# Editing a minibinder against a Botryosphaeriales chaperone domain protein

The target was a ubiquinol-cytochrome c chaperone domain-containing protein from Botryosphaeriales.

Target sequence: MASRSACRACRRALQLRAPAPQQQQTRYLSQTRAVLASQPYIEAQPAREGPAAVPDTSSPPPPTTTASQKLPRKAVSNVVAEQLRQRAGASTETYVAYGATELLFRECAAQAAYRVERDADGEAPKTAKGEDLGVGEGAWYQELNLTPTFATWAQVTFLHMHLLTTRLRQFPPAHAPSWQQHLIDHFSYAAEARMASEHNIVARAVRNKYLKDLFVQWRGVTAAYDEGLVRGDAVLAAALWRNLWKGEELRPRELAMLVAYVRREVARLGRLSDAEIAAGDVGFGDLRSERRVVDEKSTMMDKPFGADE

Starting binder: MSSEEFFEELKNPENLEEFLKRADDDELIEGFKKLVEYFQEQPGDPSDDQVKIIEKFIAHILYRPGYLFIFR

Backbone model:
Amino acid sequence: MASRSACRACRRALQLRAPAPQQQQTRYLSQTRAVLASQPYIEAQPAREGPAAVPDTSSPPPPTTTASQKLPRKAVSNVVAEQLRQRAGASTETYVAYGATELLFRECAAQAAYRVERDADGEAPKTAKGEDLGVGEGAWYQELNLTPTFATWAQVTFLHMHLLTTRLRQFPPAHAPSWQQHLIDHFSYAAEARMASEHNIVARAVRNKYLKDLFVQWRGVTAAYDEGLVRGDAVLAAALWRNLWKGEELRPRELAMLVAYVRREVARLGRLSDAEIAAGDVGFGDLRSERRVVDEKSTMMDKPFGADE
Amino acid sequence: MSSEEFFEELKNPENLEEFLKRADDDELIEGFKKLVEYFQEQPGDPSDDQVKIIEKFIAHILYRPGYLFIFR
């Protein structure tokens, strides 16, 4: 009974957008290699301000004051809700949407918060693969046995951004593309800042190379997670394993718990109104609450596995 | 048997189903690790066959302890 409701909610979350199918199946093992190659590698690239995804129609004009365009929006949720109620595209809509998506992004990025602790010489501990090894105390590190690295942070953040993306696709067509783009833009700024400040990647060309690689990964996880949400738990589990555990040790209980978490959060976000999403306070749940679910009997356990073949 | 030979055998759906039905838990995990190591050595994005085989292994690995759920 409840499993059909979650399945129907997942289908509704995806049916407003047809994904581009040709890229989905070819990315799984490449993403594993791309993550493994995420260590610093210096190649000459042109210096570049921030992510190129920001539209060039943004602000060339010198404002009369910088404060007038950047209001601290303590009541952002109320303003965004009113604007989504059919207000014509007022000049403030872009700043309100950008602020709301920043709040949404911060919830995504907070899930795998970590820090890098350095010694007196500025050196951090390293993983066996040479990545800066951080310190993280949240459930994503402790319960899933994930290693606190930049790559792990990026992948946990991508998962939650994808959950939001499935919901943002249901926004009115006039707004949905921009809200999705703002979410990606916030990731881009946060990721570059973290590379520079937490990981001491001072060369802009190196950061731009990592950002380019991260955008390839983002497109890959979007395709892989969309496919898993439609096709079933094994497909979703494979996508999560490749992207979060980097194709390494398989942890079946933790993976099952994560599949249950993803299904629950997709369903929950689907029940929230556009105004509730735009308020920026979605409150992602505790993945540990799915422990009870992983002990429930699968409906497939009553059938011989592989009987259809 | 080399990892390449193992993968090529499993591209035949009958061989894949036979292996997955007969493998004990250790053989299933060992076979999965062997496939992953082989695929990680290959350039480019995974083929449809590679993706299908990995998904079938994960389905069996999650099914045996009862973790593979049809949604509640």

All structures and binding effects described here were computed, not measured.

## Helices 3 and 4 and their connecting loop

The first mutant made two edits to the starting template, Q40M and L62N. Binder Gln40, in helix 3, had grazed target Arg33, Lys246 and Gly247, while Leu62, in helix 4, had rested on target Pro252. The pair was predicted to impair binding severely. No reliable complex emerged, perhaps because polar asparagine suited the nonpolar proline ring poorly, though either edit could have contributed.

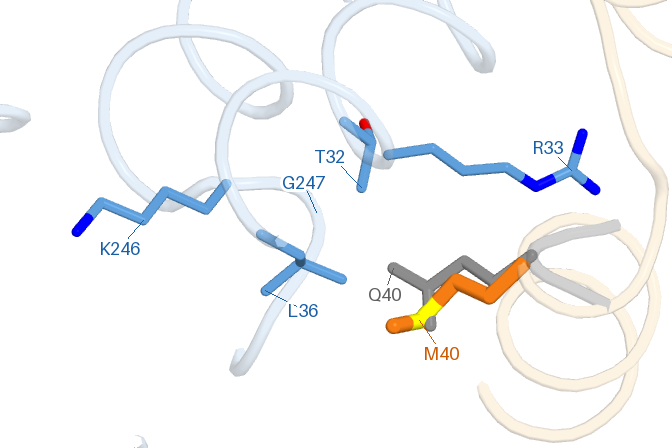
Q40M overlaid on the template's pose near target Arg33, Lys246 and Gly247, with the old side chain gray, the new one orange and target residues blue. Dashes in these pictures mark polar contacts in a single prediction; the text counts only contacts that most of the models share.

Next came Y63L and F71Q. Tyr63, in binder helix 4, had hydrogen-bonded to the target backbone at Met300, Met301 and Lys303, and lain against both methionines and Phe305. In the binder's tail, Phe71 had contacted target Asp233 and Arg263, with a backbone hydrogen bond to target Ser3. These edits were predicted to impair binding greatly. The binder could not be placed reliably, possibly because it had lost two broad aromatic surfaces.

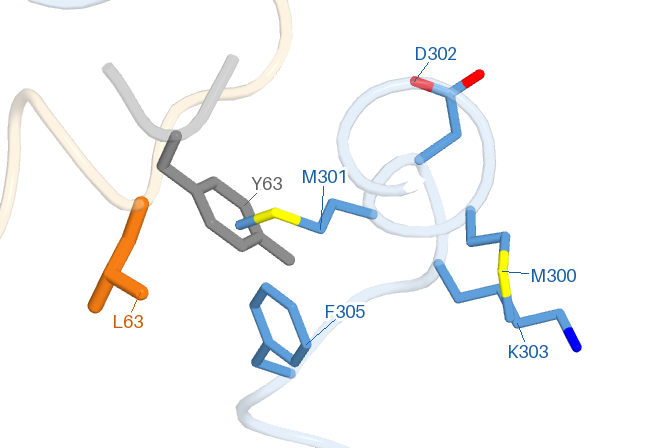
Y63L beside target Met300, Met301, Lys303 and Phe305.

Q42W replaced a binder loop glutamine that had no lasting target contact. It was predicted to impair binding. The mutant's placement was uncertain, and the contacts offered no explanation.

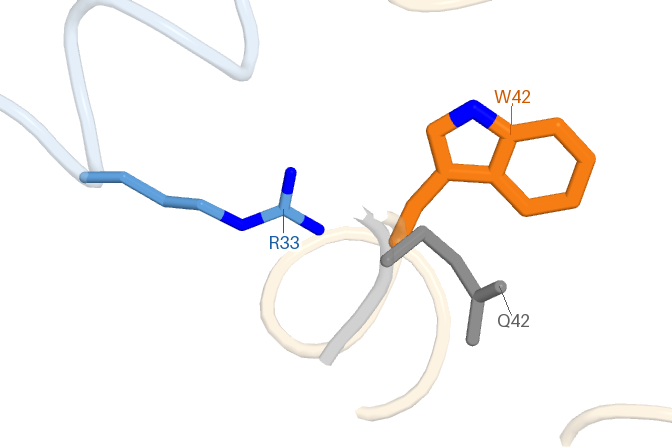
Q42W overlaid on the template's pose near target Arg33.

D48P changed a helix 4 aspartate that had brushed target Gln25. Predicted binding was essentially unchanged, and the template stayed. The proline settled against target Gln23, apparently exchanging one minor contact for another.

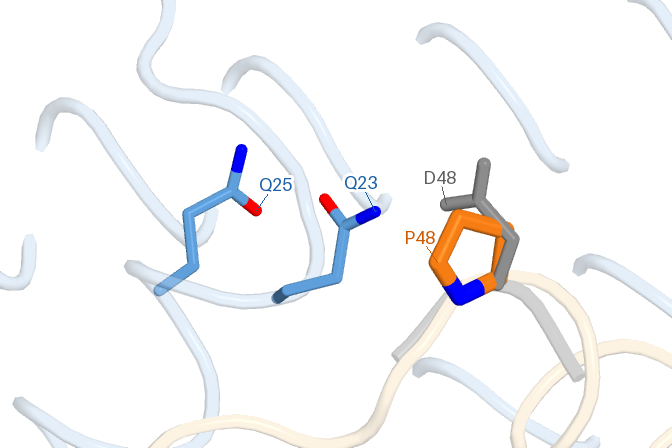
D48P with target Gln23 and Gln25.

D48P was then paired with P46L, at a loop proline that had lightly touched target Arg27 and Leu29. The combination was predicted to improve binding and became the template. The binder shifted, with Leu46 grazing target Arg27 and Arg242 and Pro48 making no steady contact. Since D48P alone had been neutral, Leu46 probably mattered, perhaps by reshaping the loop together with Pro48.

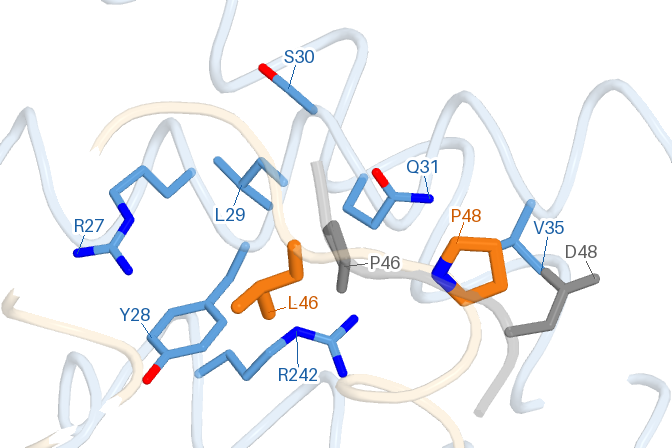
P46L and D48P near target Arg27, Leu29 and Arg242.

## The tail and the helices around target Pro252

Another mutant combined E41D with L68K. Binder Glu41, in helix 3, had no regular partner, whereas Leu68, in the tail, had leaned on target Asp233. The edits were predicted to impair binding sharply. No dependable pose was found; lysine may have disturbed the tail's packing, or aspartate, a poorer helix former, may have weakened helix 3.

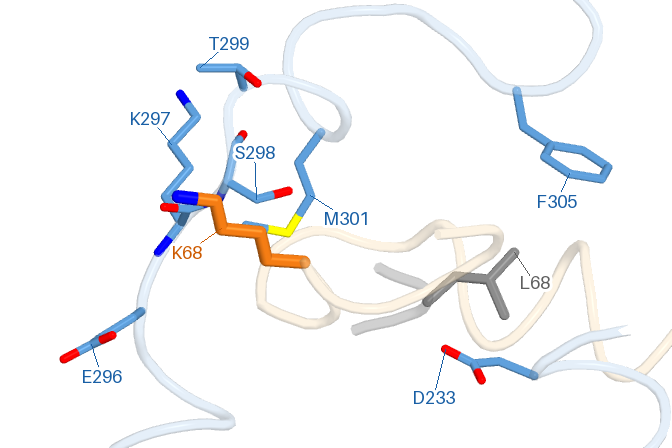
L68K overlaid on the template's pose near target Asp233, Ser298 and Met301.

D25Y altered a helix 3 aspartate with no persistent target contact. This edit was predicted to improve binding and was carried forward. The pose moved, and Tyr25 just reached target Pro252. An aromatic ring plausibly suited that nonpolar neighbor better than a charge, although so light a touch hardly explained the gain.

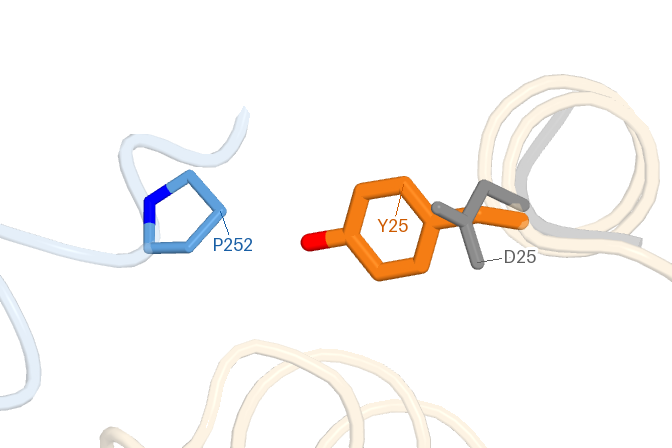
D25Y beside target Pro252.

K52R, A59G and Y67F came together. In binder helix 4, Lys52 had lacked a steady partner and Ala59 had met target Phe305; in the tail, Tyr67 had covered target Pro252, Arg253, Ala256 and Val294. Predicted to improve binding, this mutant became the template. Arg52 still had no partner, Gly59 skimmed target Ala234, and Phe67 kept the tyrosine's contacts. As the binder shifted, its Ile58 gained target Ala237 and its Leu62 gained target Leu255. Closer seating of helix 4 may have helped, but no single edit could be credited.

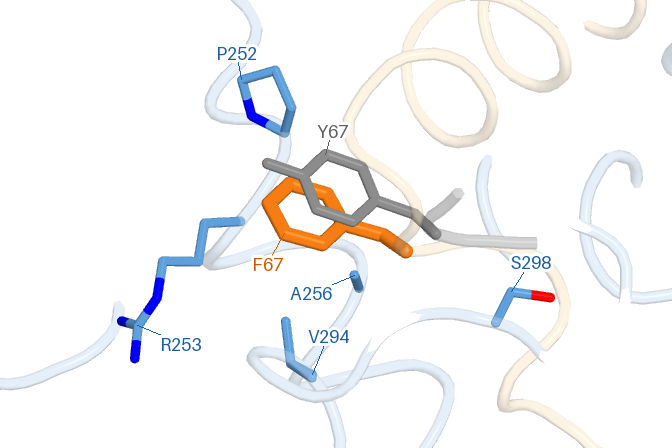
Y67F among target Pro252, Arg253, Ala256 and Val294.

K21L and P65I changed residues in binder helices 2 and 4, neither consistently touching the target. Together they were predicted to improve binding, and both entered the template. Leu21 made no stable contact, while Ile65 lay against target Pro252 and Arg253. Binder Phe67 left those two for target Asp233 and Val259, and target Leu255 passed from binder Leu62 to Ile58. Isoleucine may have extended the nonpolar face, though its effect was not isolated.

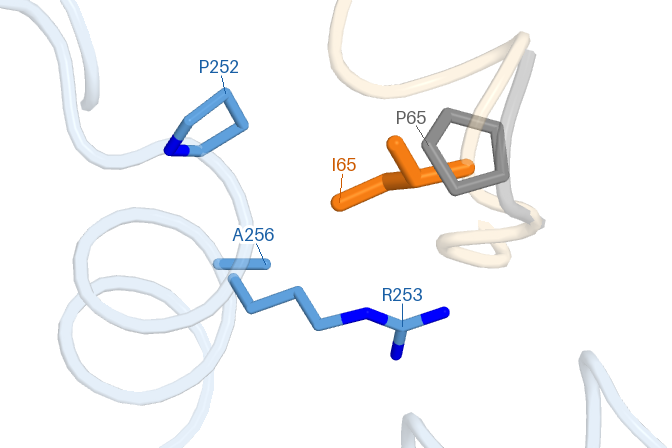
P65I near target Pro252, Arg253 and Ala256, with the earlier binder overlaid on the new pose.

## The face of helix 4 and the tail's aromatic rings

L62Y and L68D replaced two binder leucines. Leu62 had sat against target Pro252 and Ala256, while Leu68 by now had no steady contact. The pair was predicted to impair binding heavily. Tyr62 contacted target Ala256 and hydrogen-bonded to its backbone, and Asp68 brushed target Lys297. However, binder Ile58 lost target Trp241 and Leu250, suggesting that the new bond could not repay the lost hydrophobic packing.

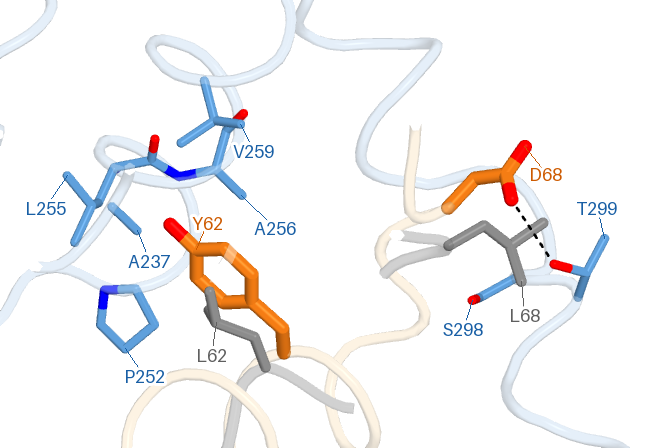
L62Y and L68D with target Pro252, Ala256 and Ser298.

The next edits were L46M, G59R and F71K. Binder Leu46 had rested on target Leu16, and Gly59 had grazed target Ala234. Binder Phe71 had lain on target Gly232 and Arg263, its backbone hydrogen-bonded to target Asp233. The trio was predicted to impair binding. Met46 only skimmed target Tyr28 and Arg242, Arg59 pressed on target Ala234, and Lys71 held no contact. Binder Ile58 lost target Trp241 and Leu255. Bulky arginine may have displaced helix 4, and lysine may have been unwelcome near positively charged target Arg263.

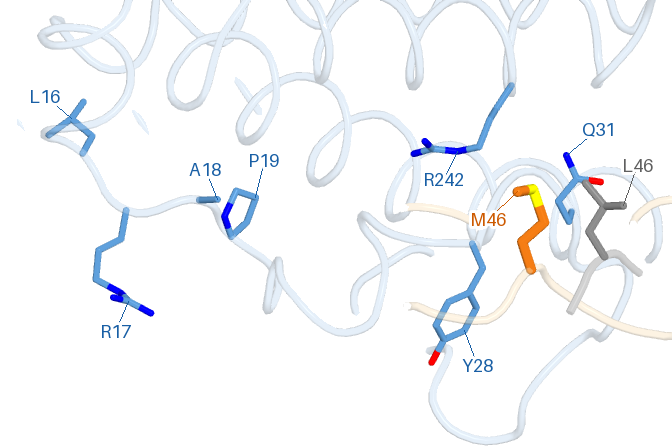
L46M near target Leu16, Tyr28 and Arg242.

L62K alone changed the leucine facing target Pro252 and Ala256. It was predicted to impair binding drastically. No trustworthy pose remained, probably because burying a charge in this nonpolar patch was costly. Together with the asparagine and tyrosine mutants, this suggested a site suited to a medium-sized hydrophobic side chain.

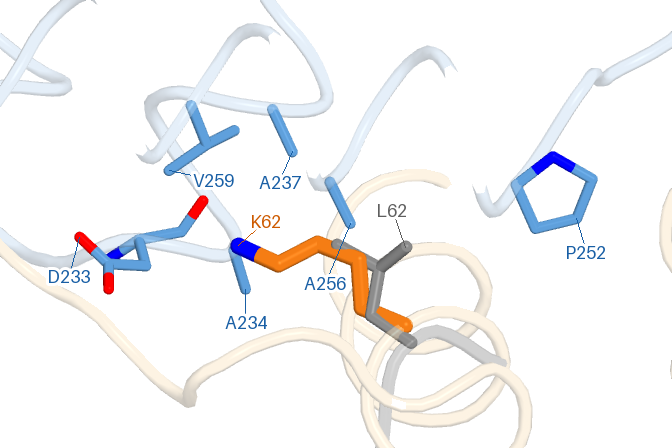
L62K overlaid on the template's pose near target Ala237, Pro252 and Ala256.

Y25L, F67M and F71Y altered three binder rings. Tyr25 had brushed target Pro252, Phe67 had contacted target Asp233, Ala256 and Val259, and Phe71 had held target Gly232, Asp233 and Arg263. This set was predicted to impair binding. Leu25 had no lasting contact, Met67 met target Arg253, Ala256 and Val294, and Tyr71 retained only target Arg263. Binder Phe69 also lost target Asp233 and Ala234, so a loosened tail was a likely cause.

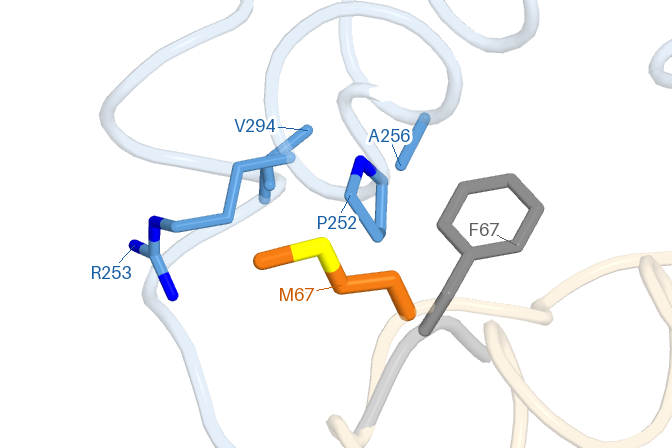
F67M near target Arg253, Ala256 and Val294, with the template overlaid on the mutant's pose.

I58W and F71W enlarged two binder side chains. Ile58 had nestled among target Ala237, Ala238, Trp241, Leu250 and Leu255, and Phe71 had engaged target Gly232, Asp233 and Arg263. The edits were predicted to leave binding about the same and were not kept. Trp58 exchanged target Ala237 for Pro252, while Trp71 preserved the phenylalanine's packing and backbone bonds. Both sites seemed to tolerate extra bulk with a shift in pose.

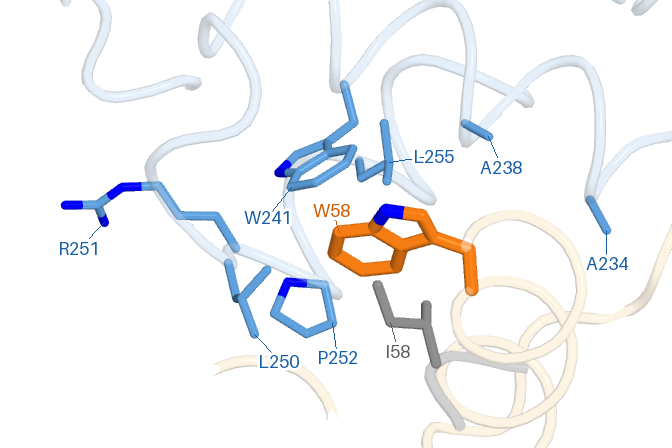
I58W among target Ala238, Trp241, Leu250, Pro252 and Leu255.

## The whole interface

The best design carried K21L, D25Y, P46L, D48P, K52R, A59G, P65I and Y67F, which together were predicted to improve binding greatly over the start.

Final binder: MSSEEFFEELKNPENLEEFLLRADYDELIEGFKKLVEYFQEQPGDLSPDQVRIIEKFIGHILYRIGFLFIFR

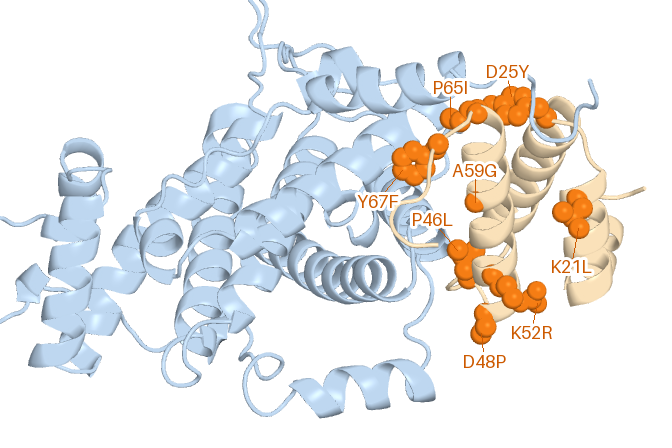
The final complex, with the target pale blue, the binder pale orange and side chains that differ from the start as orange spheres.

The predictions favored a hydrophobic face on binder helix 4. Ile54 and Ile58, supported by Phe32 and Val36 from helix 3, gathered around target Trp241, while binder Ile61, Leu62 and Ile65 surrounded target Pro252. The favored designs had leucine at 62, a small residue at 59, and Tyr63 against target Phe305. In the tail, phenylalanines at 67, 69 and 71 covered the region around target Asp233, Val259 and Arg263, with backbone hydrogen bonds to that aspartate. Loop Leu46 added a nonpolar contact with target Leu16.

The predictions disfavored lysine at binder position 62 and tryptophan at 42. Combined edits also cautioned, less certainly, against asparagine or tyrosine at 62, arginine at 59, charges at 68, ring loss at 63 or 67, and more polar side chains at 71.